# Antibody variants against a ribonuclease P protein

An arginine on a helix of the ribonuclease P protein component of Desulforamulus reducens lies where both chains of the starting antibody Fv meet the target. Around it are aromatic side chains, further basic residues and an adjoining sheet.

Target: MKKFVSLKKNSDFRNVYRFGVSAANRYLVLYKFPNKGLGRRFGFSISKKVGKAVCRNRLRRILKELCRFHLDRFSDDCDFVFIVRQTSSDQDFHQMEKHMWHVWGKLNKQEKN

Starting Fv: VH: QVQLQESGPGLVKPSETLSLTCTVSGFGMWEYLLHWVRQAPGKGLEWLGVIFPAGDIGYNTPFTSRLTISVDTSKNQFSLKLSSVTAADTAVYYCARSPLGVTSHWGQGTLVTVSS VL: EIVLTQSPDFQSVTPKEKVTITCRASQSVRSLYHWYQQKPDQSPKLLIKHTSTLESGIPSRFSGSGSGTDFTLTINSLEAEDAATYYCQQVTPDNDTFGQGTKLEIK

A model of the two together, with the target as the first chain:
């Protein structure tokens, strides 16, 4: 299976925000930007307003795991950035999975335009 | 409908701080990049800075020491403060938003004159 | 760091003529290029996005092309309402840059 790669550079996050398409729901914002042959890369932005470090690390771990298990559902050679909204602070794994697929579905519907 | 509207004092004294607010409606502030751009009378467009999702701010390099951009999502507003102004800061100031790296929606602009 | 130079700075043109405005970047970097029209006392208006894609509602007489460091905006049959100032813009991950502008007047 293809490798999971994290987005690390600030300029890479900004490139996704500047040039990517996005969709949002109550819990998440998802950005997508085609990179030129760099494979699938994932970034996660979780502000301190969402919760304490333990909460933020838990939510990050959940989203990383969901993306890793379902790499083939994310377009190859694209950067994806998830922004976790404050409403996610008390959500468990199954709830976050539902929210992720919902926002993912919204994003893909917009791209068919 | 998508709207952006600049507001603030039209006259500012030299060495003081220029302060402007952009009020937005018709879209979610987290889903788009938000910008400040200015245009001195008879001159071209000059990008000042951008607000990224989650509140990260990018400033144009010449302004990094004087410019502060901030966001208040509860009021649907974002703001600009430019300190230590001179006559060279006299300009029409625009707020704008950009999807897909394109600044497609602009406010009407507001003239700020820096004069004694 | 990156300078966009437009040419010409000013052009007086006759209706129905073809007008070409060029934009040259000082460096070749990964970026997006756009064109804006600005009439007196108005906000800039997007014409062309991503080098060649016409914005919705913009007349088909406007077109864009280019690659590398050289980009053009073309007005195939100038109309009187096209008298305006035109700006190119380069967008990178960290920065925006505008050209100095090209003013078109009707003769």
């Amino acid at each position: 299976m293809k490798k999971f790669v994290s987005l690390k550079k600030n300029s890479d996050f900004r490139n996704v925000y500047r040039f990517g398409v996005s969709a949002a729901n109550r819990y998440l914002v998802l950005y997508k930007f085609p990179n030129k042959g760099l494979g699938r890369r994932f970034g996660f932005s979780i502000s301190k307003k969402v919760g304490k470090a333990v909460c933020r690390n838990r939510l990050r771990r959940i989203l990383k795991e969901l993306c890793r298990f379902h790499l083939d559902r994310f377009s190859d050679d694209c950067d994806f950035v998830f922004i976790v909204r404050q409403t996610s602070s008390d959500q468990d794994f199954h709830q976050m999975e539902k929210h992720m697929w919902h926002v993912w579905g919204k994003l893909n519907k917009q791209e068919k335009n | 409908q998508v709207q952006l509207q600049e507001s603030g004092p039209g006259l500012v004294k030299p060495s003081e701080t220029l302060s402007l607010t952009c009020t937005v409606s018709g879209f979610g502030m987290w889903e788009y990049l938000l910008h400040w751009v200015r245009q001195a009378p008879g001159k071209g467009l000059e990008w000042l800075g951008v607000i990224f999702p989650a509140g990260d701010i990018g400033y144009n390099t010449p302004f990094t020491s004087r410019l502060t951009i901030s966001v208040d999502t509860s009021k649907n507003q974002f703001s600009l403060k430019l300190s230590s102004v001179t006559a060279a800061d006299t300009a029409v100031y625009y707020c704008a938003r950009s999807p897909l790296g394109v600044t497609s929606h602009w406010g009407q602009g507001t003239l700020v004159t820096v004069s004694s | 760091e990156i300078v966009l130079t437009q040419s010409p700075d000013f052009q007086s043109v006759t209706p129905k003529e073809k007008v070409t405005i060029t934009c040259r970047a000082s460096q070749s970097v990964r970026s997006l290029y756009h064109w804006y029209q600005q009439k007196p006392d108005q906000s800039p208006k997007l014409l062309i996005k991503h080098t060649s894609t016409l914005e919705s509602g913009i007349p088909s007489r406007f077109s864009g092309s280019g690659s590398g460091t050289d980009f053009t905006l073309t007005i195939n049959s100038l109309e009187a309402e096209d008298a305006a100032t035109y700006y190119c813009q380069q967008v990178t991950p960290d920065n925006d840059t505008f050209g100095q502008g090209t003013k078109l007047e009707i003769k």

All structures and outcomes here are computed, with each verdict resting on a predicted complex and none on a laboratory measurement. Numbering is sequential along each chain. Antibody residues carry the prefix VH or VL, and unprefixed residues belong to the target. Each trial alters the parent sequence, meaning the best design so far.

1. VH L33Y + VH F52R + VL R30L scores far below the starting sequence. In the parent, VH Leu33 and VH Phe52 rest against Tyr17 and Arg18, VH Phe52 also meets Arg14, and VL Arg30 lies on Phe33 and Lys36. The variant cannot be placed reliably. An arginine facing two target arginines is plausibly repelled, but the three changes cannot be separated.

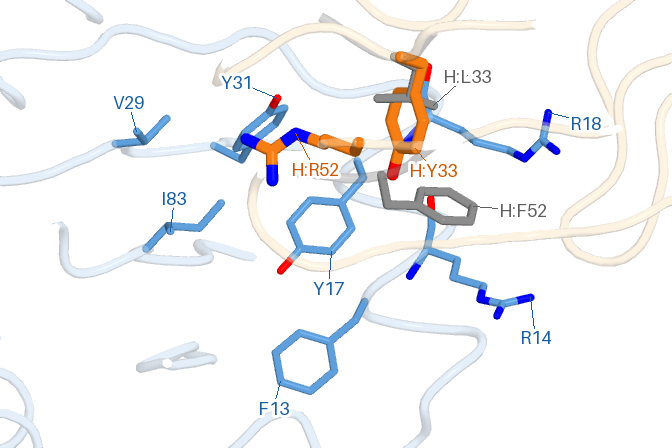
VH F52R and VH L33Y are laid onto the parent pose, with old side chains gray, new ones orange and target residues, including Arg14, Tyr17 and Arg18, blue. Here and below, any dashes link polar atoms that lie close in one sampled model; only those that persist from model to model count as bonds in the text.

2. VH P53F is predicted to weaken binding greatly. VH Pro53 in CDR-H2 fits against Tyr17 and Ile83, and no dependable complex emerges with phenylalanine. The larger ring probably lacks room, or the loop may need proline's constrained backbone.

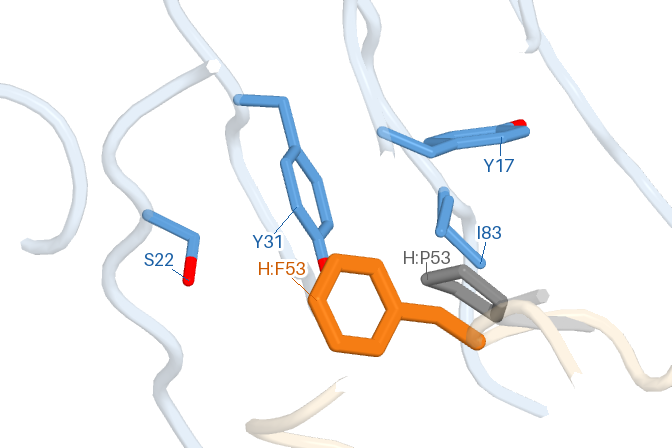
VH P53F is overlaid on the parent pose near Tyr17, Tyr31 and Ile83.

3. With VH P99H, the modelled interface improves greatly, and the variant becomes the parent sequence. VH Pro99 in CDR-H3 has no consistent partner, whereas histidine hydrogen-bonds to Ser22 and lies against Tyr31. Its polar aromatic ring appears well suited to this patch of sheet. Hydrogen bonds also form from VH Trp30 to Ser45 and from VH Asn76 to Lys49, so some benefit may be indirect.

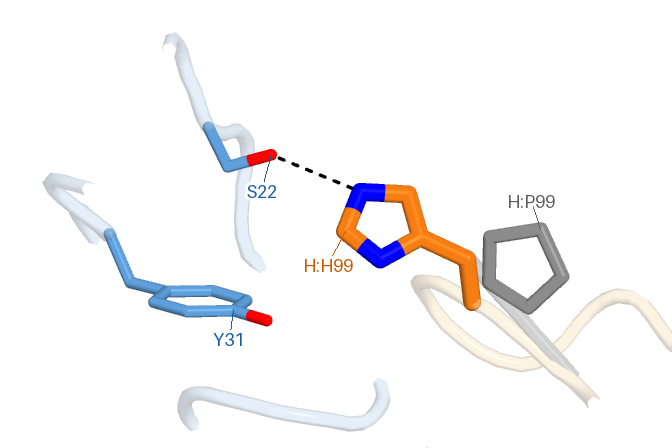
VH P99H is shown beside Ser22 and Tyr31, with the old binder laid onto the new pose.

4. Predicted binding is reduced by VL R30Q + VL L32D + VL P93E. All three original residues lean on Phe19. Afterward VL Asp32 still does, but VL Gln30 only grazes it and leaves Phe33, while VL Glu93 moves to Asn15, keeping the backbone hydrogen bond to Arg18. Poorer nonpolar cover for Phe19 is a likely cost.

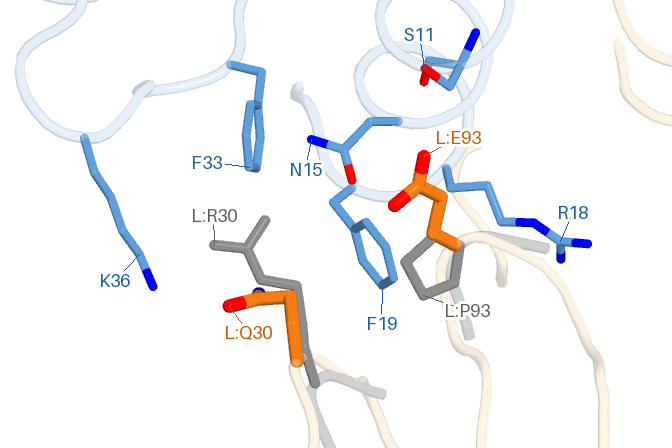
VL P93E and VL R30Q appear with Asn15, Arg18, Phe19 and Phe33.

5. VH A54G + VL N95T leaves predicted binding essentially unchanged, and neither change is kept. VH Ala54 skims Tyr17 and Ser45, and glycine skims only Ser45. VL Thr95, like the asparagine it replaces, hardly reaches Arg18. Such marginal contacts seem to contribute little.

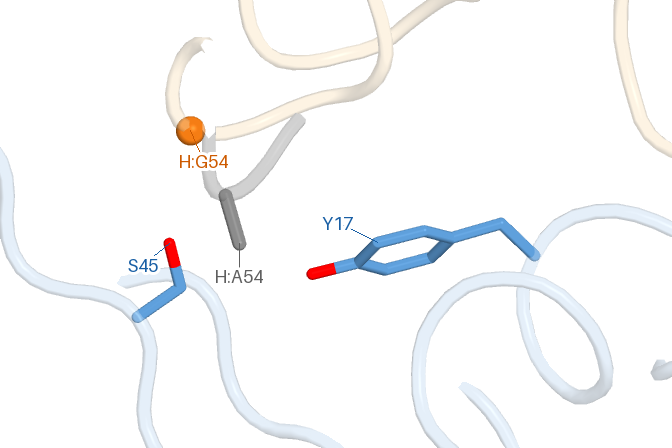
VH A54G is drawn next to Tyr17 and Ser45.

6. VH A54Y scores below the parent sequence. Tyrosine reaches much farther than alanine, contacting Ser45, Ile46, Ser47 and Ile83 and hydrogen-bonding to the Val84 backbone. However, VH Trp30 loses its hold on Ser45 and Ser47. The two large rings may compete for one surface, so added contacts need not bring a net gain.

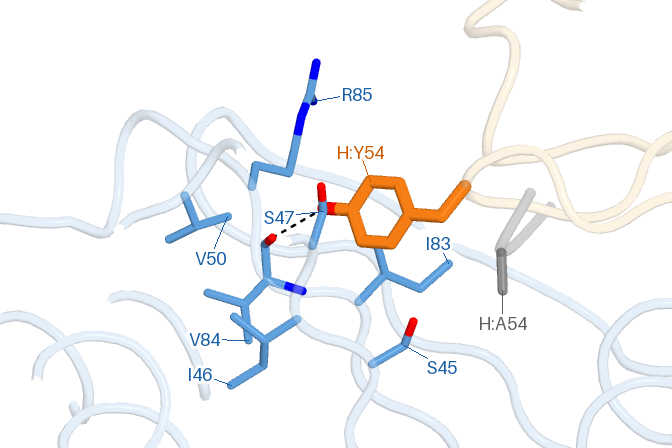
VH A54Y is shown near Ser45, Ser47, Ile83 and Val84, with the old binder laid onto the new pose.

7. VH W30Y + VH L33E is predicted to strengthen binding, and both CDR-H1 changes are carried forward. VH Tyr30 stays against Ser47 but lacks tryptophan's hydrogen bond to Ser45. VH Glu33 gives up leucine's contact with Tyr17 and adds a salt bridge to Arg18. Charge pairing is an attractive explanation, although this trial isolates neither change.

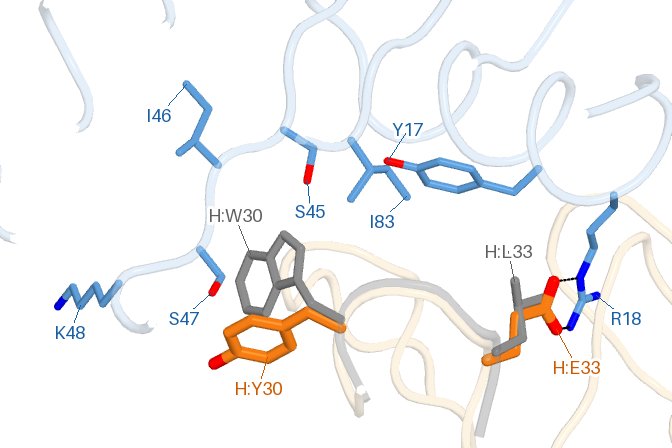
VH W30Y and VH L33E are seen with Tyr17, Arg18, Ser45 and Ser47.

8. VH A54G + VH L100K + VL P93V scores about level with the parent sequence, which is retained. VH Leu100 touches Val21 and Tyr31. Lysine keeps Tyr31 and hydrogen-bonds to Ser22, while VH His99 loses both partners, suggesting that one neighbour substitutes for the other. VL Val93 trades Phe19 for Arg14, and VH Gly54 remains peripheral.

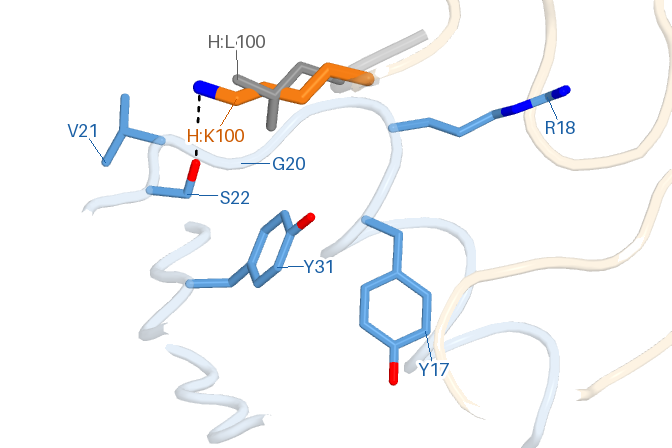
VH L100K is shown with Val21, Ser22 and Tyr31.

9. After VH E33A + VL R30K, predicted binding is about the same, and the parent stands. VL Lys30 preserves arginine's contacts with Phe19 and Phe33. VH Ala33 loses the Arg18 salt bridge, while VH Tyr30 gains Ser45 and Ile46. The bridge thus looks dispensable or compensated, which cautions against crediting it alone for trial 7.

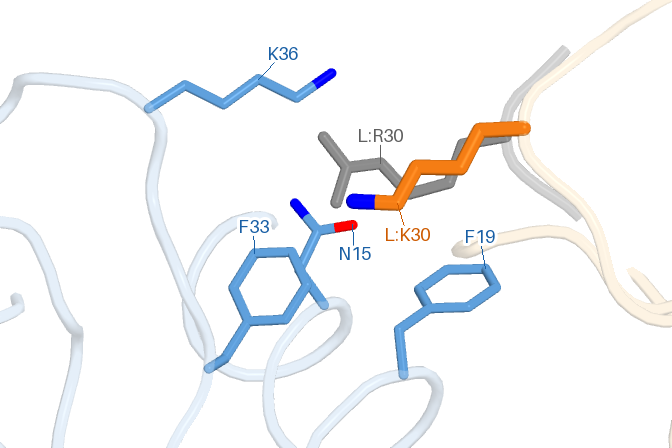
VL R30K is drawn near Phe19, Phe33 and Lys36.

10. The modelled interface deteriorates sharply with VH D56W + VH G101D. In the parent, VH Asp56 hydrogen-bonds to Asn10 and pairs with the charge of Arg14, while VH Gly101 brushes Tyr17 and Arg18. The variant has no trustworthy binding geometry. Losing the acid, crowding the glycine site or both could be responsible.

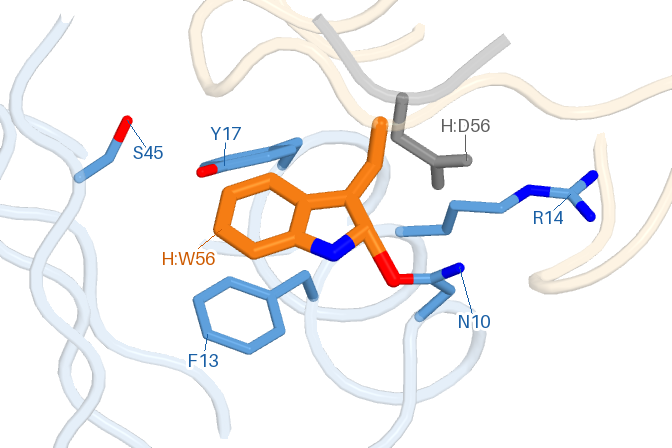
VH D56W appears with Asn10, Arg14 and Tyr17.

11. VH A54G alone leaves predicted binding unchanged and is not adopted. Glycine makes the same glancing contacts with Tyr17 and Ser45 as alanine. Together with trial 6, this suggests that the methyl group is optional but a large ring is unwelcome.

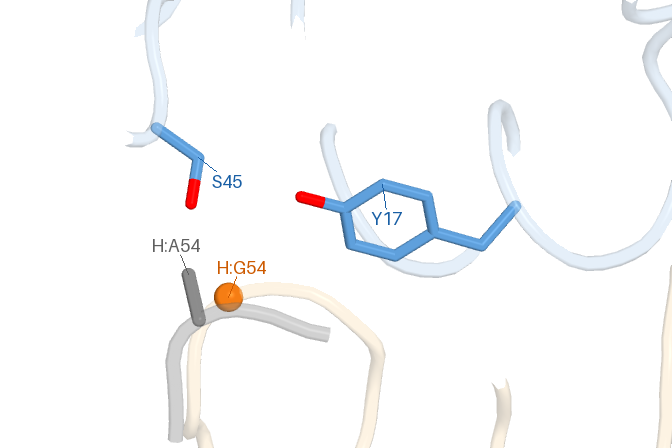
The single change VH A54G is shown beside Tyr17 and Ser45.

12. VH G101M scores far below the parent sequence. The glycine sits just within reach of Tyr17 and Arg18, and with methionine the prediction settles on no reliable arrangement. This CDR-H3 position probably needs glycine's small size or backbone freedom, a reading that also fits trial 10.

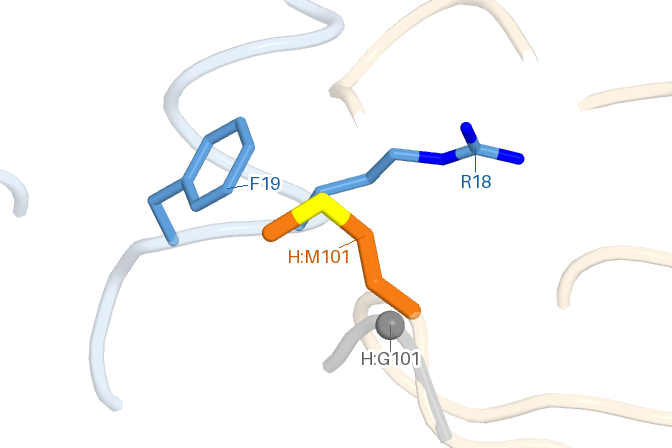
VH G101M is superimposed on the parent pose near Arg18 and Phe19.

13. Predicted binding is improved by VH G28E + VH G58V + VL N95T, which becomes the parent sequence. VH Glu28 forms a salt bridge to Lys49 where glycine had no stable contact. VH Val58 turns a faint touch on Arg14 into packing, although VH Ile57 loses its backbone hydrogen bond there. VL Thr95 gains a backbone hydrogen bond to Arg18. That threonine brought no evident gain in trial 5, so the VH changes may matter more, but none is isolated.

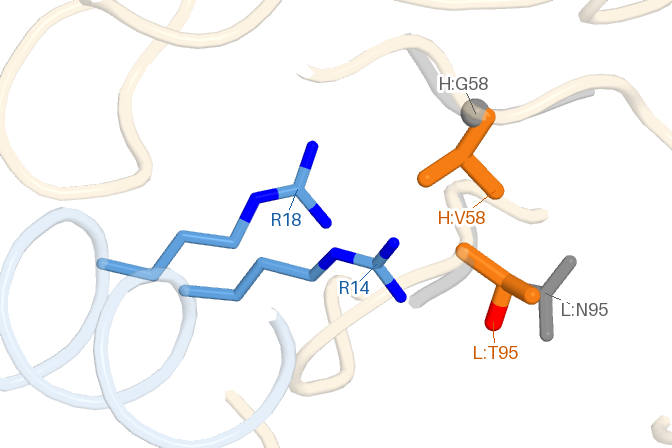
VL N95T and VH G58V are drawn with Arg14 and Arg18.

14. VH E28D + VH H99L + VH L100K makes little difference to predicted binding and is set aside. The shorter VH Asp28 still reaches Lys49. VH Leu99 loses Ser22 and scarcely meets Tyr31, but VH Lys100 engages both. As in trial 8, it seems that either CDR-H3 position can serve this patch.

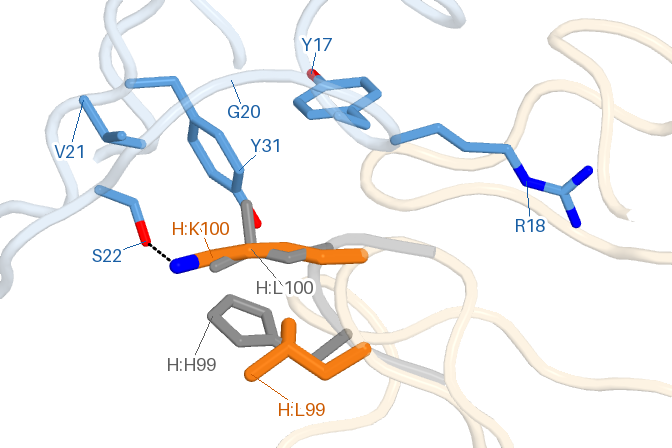
VH L100K and VH H99L appear beside Val21, Ser22 and Tyr31.

15. VH Y30F scores on a par with the parent sequence, so tyrosine stays. VH Tyr30 contacts Ser47, Lys49, Ile83 and Arg85 and hydrogen-bonds to the Gln86 backbone. Phenylalanine lacks that bond and settles against Ser45, Ile46, Ser47 and Ile83. The ring apparently matters more than its hydroxyl.

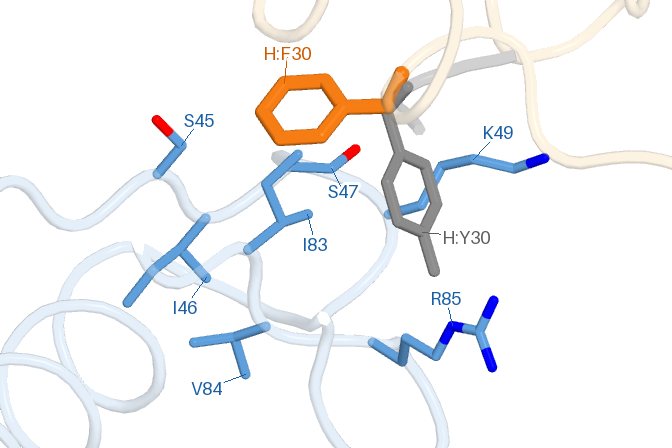
VH Y30F is shown among Ser45, Ser47, Lys49, Ile83 and Arg85.

16. VH Y30R + VH F52L + VH L100K is predicted to weaken binding severely. VH Arg30 hydrogen-bonds to Ser47 but leaves Ile83 and Arg85 and puts positive charge beside Lys49, whose bridge to VH Glu28 disappears. VH Leu52 keeps Arg14 but loses Tyr17 and Arg18. VH Lys100 again takes Ser22 from VH His99. Because that lysine is tolerated in trials 8 and 14, the lost aromatic rings are the likelier cause.

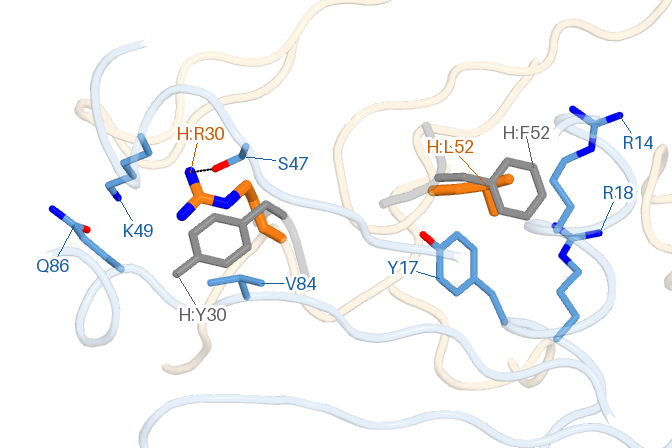
VH Y30R and VH F52L are seen with Arg14, Tyr17, Arg18, Ser47 and Lys49.

The best design of the series comes from trial 13 and scores far above the start, with a confidently modelled interface. It carries VH G28E + VH W30Y + VH L33E + VH G58V + VH P99H + VL N95T.

Final Fv: VH: QVQLQESGPGLVKPSETLSLTCTVSGFEMYEYELHWVRQAPGKGLEWLGVIFPAGDIVYNTPFTSRLTISVDTSKNQFSLKLSSVTAADTAVYYCARSHLGVTSHWGQGTLVTVSS VL: EIVLTQSPDFQSVTPKEKVTITCRASQSVRSLYHWYQQKPDQSPKLLIKHTSTLESGIPSRFSGSGSGTDFTLTINSLEAEDAATYYCQQVTPDTDTFGQGTKLEIK

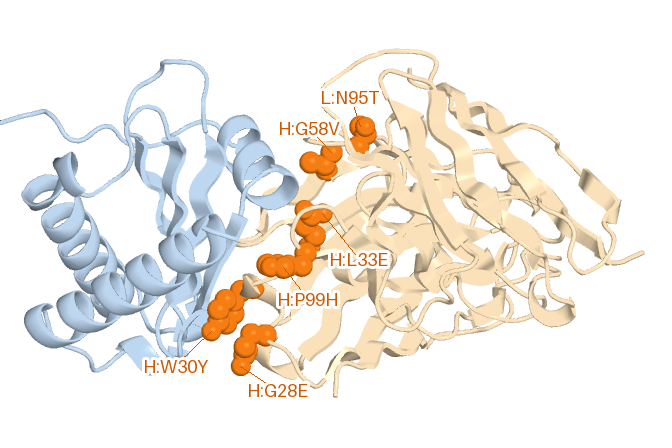
The final complex shows the target in pale blue, the binder in pale orange and the side chains that differ from the start as orange spheres.

The predictions favor a binder that engages the target's helix and sheet together. On the sheet, the clearest gain comes with a CDR-H3 side chain that hydrogen-bonds to Ser22 and rests on Tyr31, supplied by VH His99 or, apparently as well, by VH Lys100. Near Ser47 and Ile83, VH position 30 suits tyrosine or phenylalanine, accompanied by either acid at VH position 28 for Lys49.

On the helix, the favored designs set VH Phe52 and VH Pro53 against Tyr17 and surround Arg14 with VH Asp56, VH Val58 and VL Asp94. Arg18 is held by the CDR-L3 backbone and VL Asp96, with VH Glu33 seemingly optional. Phe19 is covered by VL Leu32 and a long arginine or lysine side chain at VL position 30.

The predictions argue most directly against bulk at VH positions 53, 54 and 101. With less certainty, because the changes come in groups, they also disfavor replacing the rings at VH positions 30 and 52, especially with arginine, removing VH Asp56, and crowding Phe19 with acidic side chains.